# Tuning an antibody Fv against a PC4-like domain

The target is a Planctomycetota protein annotated as containing a transcriptional coactivator p15 (PC4) C-terminal domain. The binding site spans its N-terminal tail, several strands with their loops, and part of a helix.

Target sequence: MKPEKVFRVGSVSASVFVNTVDTENGKREIRNVNLQRRYKDGDEWKSSSSFGLGDIPQAMSALQLAFDYVAEKEAEVS

Starting Fv: VH: EVQLVQSGAEVKKPGESLRISCKGSGYTFTDYDIEWVRQMPGKGLEWMGDILYDDSYTNYSPSFQGHVTISADKSISTAYLQWSSLKASDTAMYYCARELDGGPLVFGYWGQGTLVTVSS VL: DIVMTQTPLSLPVTPGEPASISCKSSQSLDDEIYGESFLTWYLQKPGQSPQLLIYWASDRASGVPDRFSGSGSGTDFTLKISRVEAEDVGVYYCQNAFWFDITFGQGTKLEIK

This is the structural model for those sequences.
Amino acid sequence: MKPEKVFRVGSVSASVFVNTVDTENGKREIRNVNLQRRYKDGDEWKSSSSFGLGDIPQAMSALQLAFDYVAEKEAEVS
Amino acid sequence: EVQLVQSGAEVKKPGESLRISCKGSGYTFTDYDIEWVRQMPGKGLEWMGDILYDDSYTNYSPSFQGHVTISADKSISTAYLQWSSLKASDTAMYYCARELDGGPLVFGYWGQGTLVTVSS
Amino acid sequence: DIVMTQTPLSLPVTPGEPASISCKSSQSLDDEIYGESFLTWYLQKPGQSPQLLIYWASDRASGVPDRFSGSGSGTDFTLKISRVEAEDVGVYYCQNAFWFDITFGQGTKLEIK
Repeated sequence: MKPEKVFRVGSVSASVFVNTVDTENGKREIRNVNLQRRYKDGDEWKSSSSFGLGDIPQAMSALQLAFDYVAEKEAEVS
Repeated sequence: EVQLVQSGAEVKKPGESLRISCKGSGYTFTDYDIEWVRQMPGKGLEWMGDILYDDSYTNYSPSFQGHVTISADKSISTAYLQWSSLKASDTAMYYCARELDGGPLVFGYWGQGTLVTVSS
Repeated sequence: DIVMTQTPLSLPVTPGEPASISCKSSQSLDDEIYGESFLTWYLQKPGQSPQLLIYWASDRASGVPDRFSGSGSGTDFTLKISRVEAEDVGVYYCQNAFWFDITFGQGTKLEIK
């Protein structure tokens, strides 16, 4: 599954995915955001969906960028 | 059509400052990161860093952190790469690039390059 | 740092013949969440800026001829040209597009012999 958009803030990525779902009123695009932290542990890079106090500000910024993007996309279709 | 147009070639001496530019057109500038890539003479490609919007959202390669400054002026759709004190080892071609739609970190559009020559 | 290792570094080819370039990464470029391999290929023709060829290991960029194909996963990736043409001359680079340590291979110079 390929993301439509990815925002990177420091060690955090917020990835936007688009899925089509069936509703009472027909098909609708739903955008979801996946938040991951990527960090170096020794000589290896790793991913985690857990965020410590020092990571939270980056996560908040990445989600804000992703939220603004998704909100803009919803406004374009209306 | 998406275009990235870079400022012209520069010939400088060690210790001088320099700012080169990359102007984006044919798209909404603030919707995409601008990436900077160095290519030393006869060498390969090196990612330097990127910027979204303005200097509030910058990322640097560890190799370039503290050695260059990446900034942007979104009112004129332009990103900048800047040195406060050039070294001879900064002699290289510098490219800006933009991500492909739906392809994060995939550099789908490239500027023409800015050749920077630093010699004593 | 994620090290991207290309082989060969120099690739002389007779026109019309196939070519194959290997790229190996020091760490997997597979993303378990996305299910994709984040490996990109570029061509830099003589005197030109790099141009995108293949992204996500196997997806051809718009306008890239179907004689170019990419494959691989994990740490091992391959770019193939089914029949080399004179316009394919240049330096080919692979790129880690997954880890935030964004890195390129050393380049493979393809030449007509």

All structures and binding outcomes here are computed, with no experimental measurement behind them. HC and LC mark the antibody's heavy and light chains, each numbered sequentially. Every variant adds one mutation to the current lead, initially the starting Fv.

## Around target Arg8 and Arg38

The first mutation is LC Phe100 to Asp, in CDR3. The Phe ring lies against target Arg8, the stretch from Gly10 to Ser13, Arg38 and Trp45. The swap seems not to matter for predicted binding. Asp keeps contact with Arg38 and Trp45 and forms a salt bridge to Arg38, which may offset the lost packing. The lead stays.

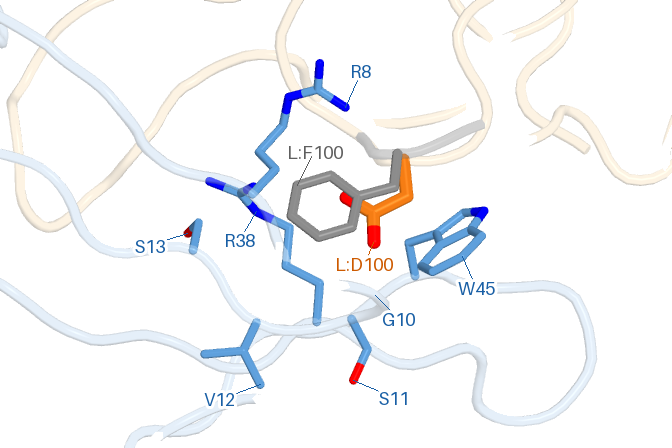
LC Phe100 to Asp, with the old side chain gray, the new one orange, and target residues including Arg8, Arg38 and Trp45 blue. These views use one predicted model apiece and draw its polar contacts as dashes; some don't hold up in repeat predictions, and the text doesn't count them.

HC Leu105 to Asp replaces a CDR3 residue resting against target Arg8. After this mutation, the Fv is predicted to hold on more loosely than the current lead, so it is dropped. Asp does pair with Arg8, but hydrogen bonds to target Gly10 and Met1 disappear elsewhere. HC Asp33, Glu35, Asp50 and Glu99 already engage that arginine, so another acid probably adds crowded charge at the expense of nonpolar cover.

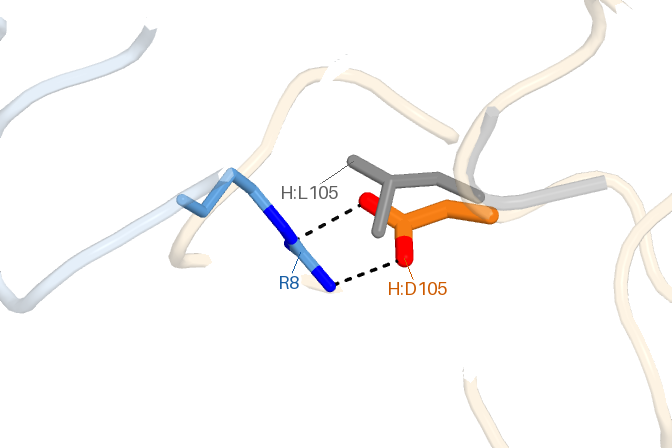
HC Leu105 to Asp beside target Arg8.

HC Asn59 to Lys, in CDR2, alters a side chain that hydrogen bonds to the backbone of target Gly10. Variant and lead are expected to bind about the same, and the lead stays. Lys loses that bond and brings positive charge near Arg8. New contacts with target Pro3, Glu4 and Lys5 may compensate.

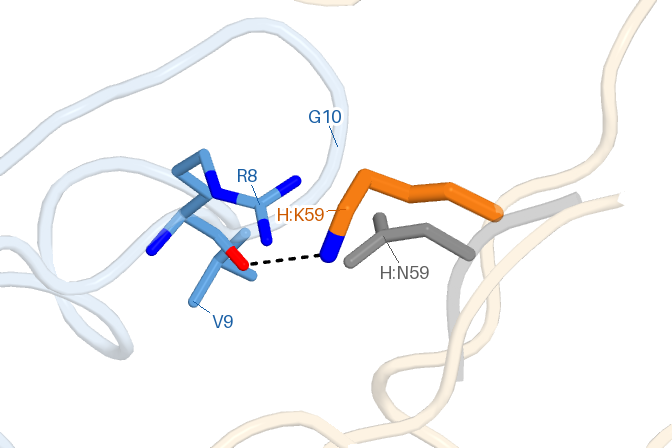
HC Asn59 to Lys near target Arg8, Val9 and Gly10.

## The target's N-terminus and the CDR3 loops

HC Gly102 to Pro changes a CDR3 residue that only grazes target Pro3 and Glu4. The model suggests affinity remains where it was, and Gly is retained. Pro settles against both residues, so its compact ring appears to fit without offering a net benefit.

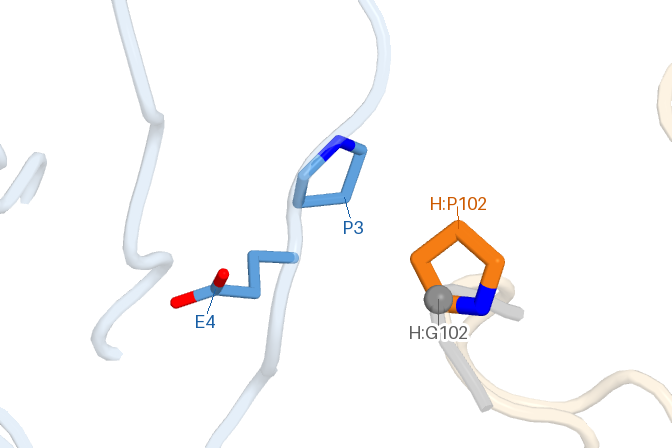
HC Gly102 to Pro next to target Pro3 and Glu4.

LC Trp56 to Glu replaces a CDR2 ring lying against target Lys2 and Pro3. Versus the current lead, this variant is predicted to bind far worse and is discarded. It has no reliable pose from which to read contacts. Plausibly, the broad indole supports the target's tail in a way that a carboxylate cannot, even with a lysine nearby.

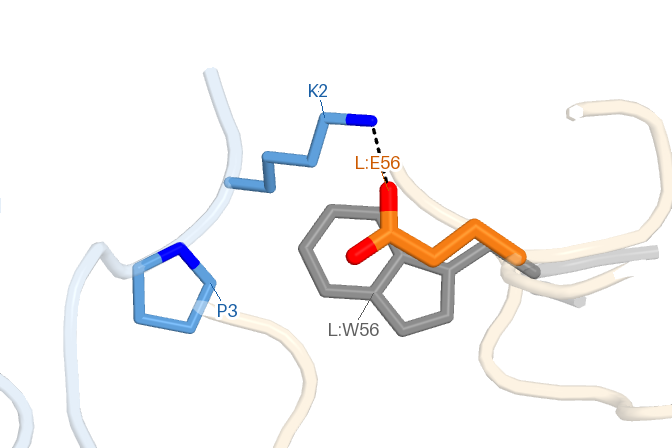
LC Trp56 to Glu, shown with target Lys2 and Pro3.

LC Phe98 to Leu changes a CDR3 side chain that leans on target Arg38. Judged against the current lead, it improves predicted binding, and the variant becomes the new lead. Leu hardly reaches Arg38, while LC Tyr34 gains contact with target Pro3. A smaller side chain may let the LC loops seat better, though the contacts don't establish that.

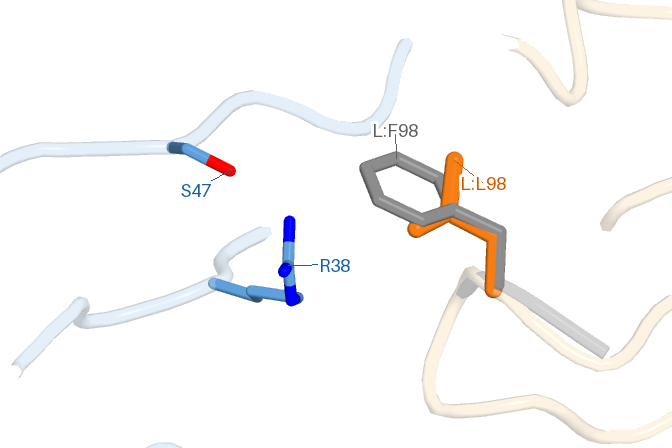
LC Phe98 to Leu near target Arg38 and Ser47.

HC Gly102 to Ile returns to the glycine skimming target Pro3 and Glu4. This mutation seems to hurt predicted binding and is left behind. Ile contacts both residues, as the tolerated Pro does, so contact alone doesn't explain the result. Its branched bulk may suit the loop poorly.

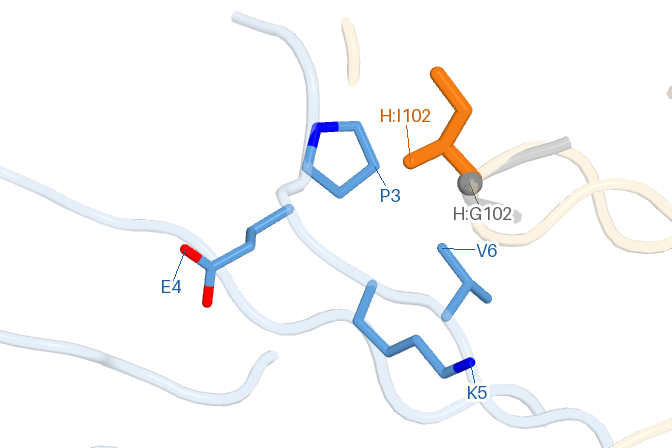
HC Gly102 to Ile by target Pro3 through Val6, with the previous binder superposed on the new pose.

## Target Trp45 and the neighboring strands

LC Asp101 to Pro changes a CDR3 residue sitting against target Trp45. Afterward, the modelled grip is looser than the current lead's, so Asp stays. Pro makes no consistent target contact. LC Leu98 and Trp99 gain contacts with Arg8, while HC Asp50 loses its salt bridge to it, suggesting that the rigid ring disturbs the loop and its neighbors.

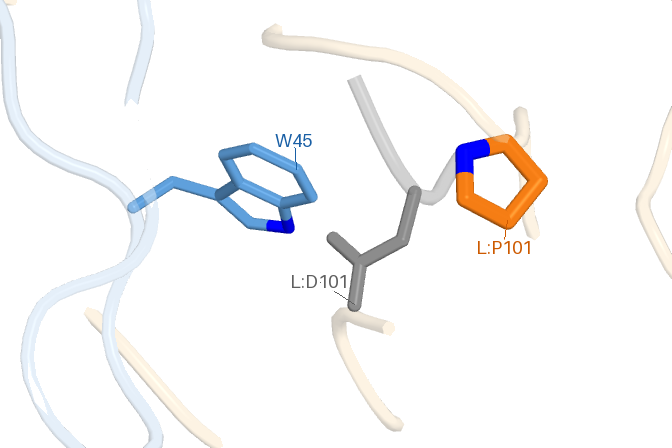
LC Asp101 to Pro beside target Trp45.

LC Asp101 to Ser puts a small polar residue at that same Trp45 contact. This variant is predicted to bind more weakly than the lead and is also dropped. Ser scarcely meets Trp45, LC Phe100 loses target Val12 and Arg38, and HC Glu99 loses a salt bridge that the lead makes to target Lys5. Neither replacement maintains the Trp45 contact, so Asp's reach or charge probably matters.

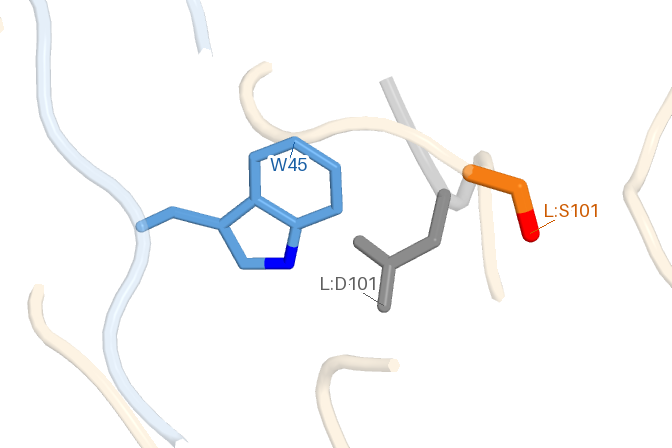
LC Asp101 to Ser beside target Trp45.

HC Asp50 to Glu lengthens a CDR2 acid paired with target Arg8. The model puts affinity about where it was, and Asp is kept. Glu preserves the salt bridge, while HC Glu99 switches from target Lys5 to Arg8. Either acid length apparently serves here.

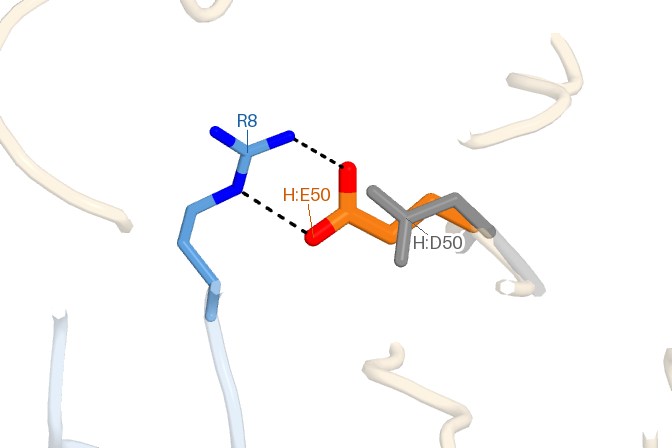
HC Asp50 to Glu facing target Arg8.

LC Ile33 to Leu reshapes a CDR1 side chain touching target Asn34 and Gln36. Versus the current lead, it is expected to bind equally well, so Ile stays. Leu keeps Asn34 and trades Gln36 for Phe17, which looks like an even exchange between similar hydrophobic residues.

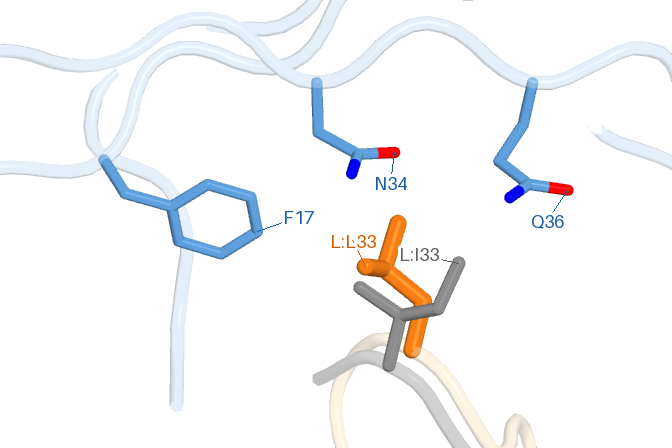
LC Ile33 to Leu among target Phe17, Asn34 and Gln36.

## From the target's first strand to its helix

HC Gly102 to Leu again replaces the glycine at the edge of target Pro3 and Glu4. Judged against the current lead, predicted binding is diminished, and Gly remains. Leu only brushes those residues. Taken with Ile and Pro, this suggests the position accepts a compact residue but disfavors larger branched ones.

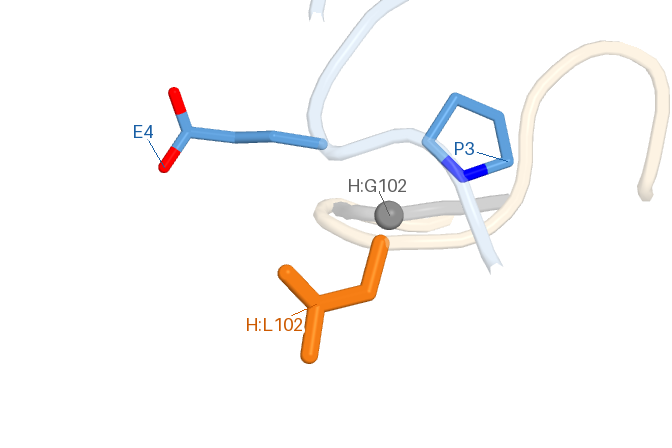
HC Gly102 to Leu next to target Pro3 and Glu4.

HC Tyr32 to His changes a CDR1 ring that makes only glancing contact with target Lys5. This seems to help predicted binding, and the variant takes over as lead. His hydrogen bonds to Lys5, although HC Tyr53 loses contact with target Leu65. The smaller ring likely puts a nitrogen where it can bond, while Tyr's hydroxyl does not.

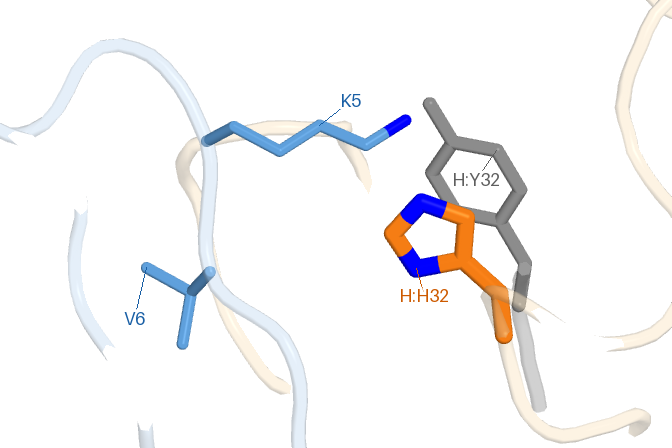
HC Tyr32 to His near target Lys5 and Val6, with the previous binder superposed on the new pose.

LC Trp99 to Pro replaces a well-connected CDR3 residue. In the current lead, Trp touches target Arg8, Ser13, Arg38 and Trp45, hydrogen bonds to the Gly10 backbone, and bonds to Trp45 through its own backbone. After the mutation, the Fv is predicted to hold on more tightly, and Pro is carried forward. It nestles against Val6 and Arg8, while HC Pro104 gains target Lys5 and LC Ile33 gains target Asn34. Less bulk and a stiffer loop may allow a better overall fit.

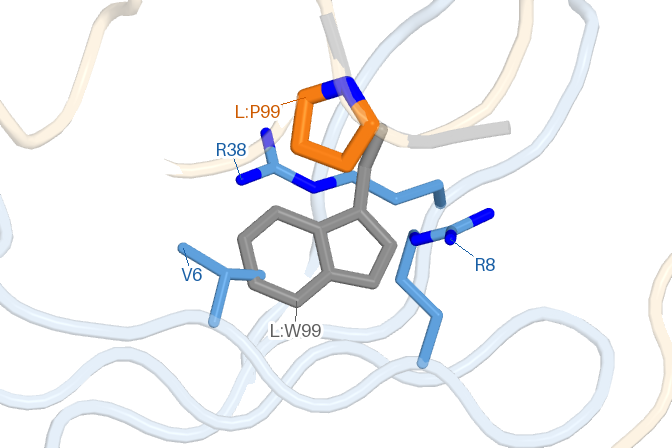
LC Trp99 to Pro with target Val6, Arg8 and Arg38, the previous binder superposed on the new pose.

HC Asp54 to Leu changes a CDR2 residue with no consistent target contact. This variant is predicted to bind far more weakly than the lead and is dropped. Leu reaches target Leu65 on the helix, but HC Leu52 loses that residue and picks up Arg8. The new side chain may displace its neighbor, or Asp may help shape the loop; the contacts alone don't explain so large a fall.

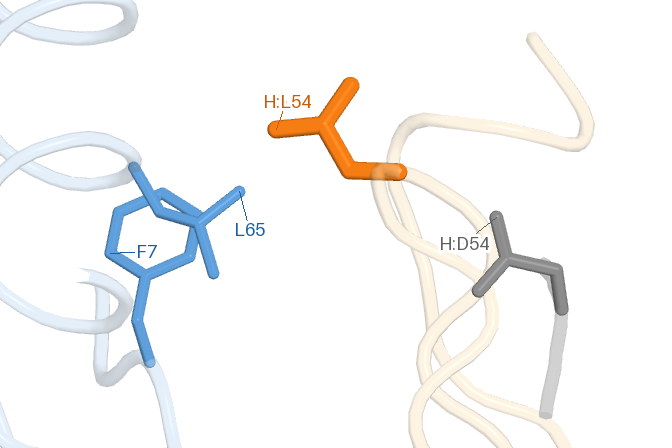
HC Asp54 to Leu near target Phe7 and Leu65, with the previous binder superposed on the new pose.

## What this target wants

The best design combines LC Phe98 to Leu, HC Tyr32 to His and LC Trp99 to Pro. It is predicted to bind far better than the starting Fv, with moderate confidence in the modelled interface.

Final Fv: VH: EVQLVQSGAEVKKPGESLRISCKGSGYTFTDHDIEWVRQMPGKGLEWMGDILYDDSYTNYSPSFQGHVTISADKSISTAYLQWSSLKASDTAMYYCARELDGGPLVFGYWGQGTLVTVSS VL: DIVMTQTPLSLPVTPGEPASISCKSSQSLDDEIYGESFLTWYLQKPGQSPQLLIYWASDRASGVPDRFSGSGSGTDFTLKISRVEAEDVGVYYCQNALPFDITFGQGTKLEIK

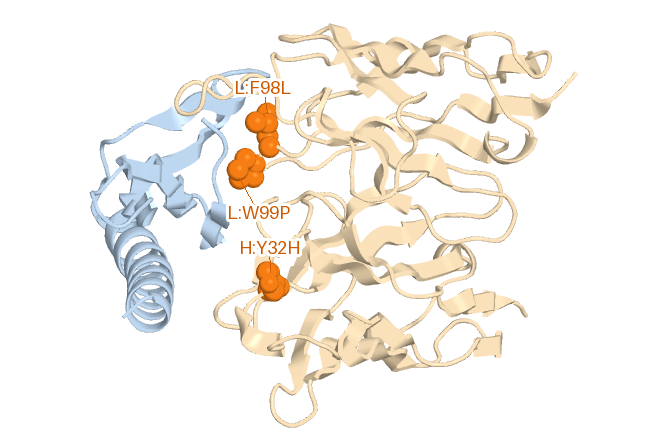
The final complex, with the target pale blue, the Fv pale orange, and side chains that differ from the start as orange spheres.

The predictions favor meeting the target's basic residues with polar partners. HC Asp33, Glu35 and Asp50 pair with Arg8, HC His32 and Glu99 engage Lys5, LC Asp59 meets Lys2, and LC Asp31 meets Arg38. Of these acids, only HC Asp50 is varied, and Glu does as well there.

They also favor keeping LC Trp56 against target Lys2 and Pro3, HC Leu105 against Arg8, and LC Asp101 against Trp45. HC Leu52 and Tyr57 supply nonpolar cover for target Leu65. In LC CDR3, Leu at 98 and Pro at 99 beat the original aromatics, while position 100 accepts Phe or Asp in the starting design.

The predictions argue against an acid at LC 56 or HC 105, Ile or Leu at HC 102, Pro or Ser at LC 101, and Leu at HC 54. On this surface, how the loops fit together appears to matter more than how much any one side chain touches.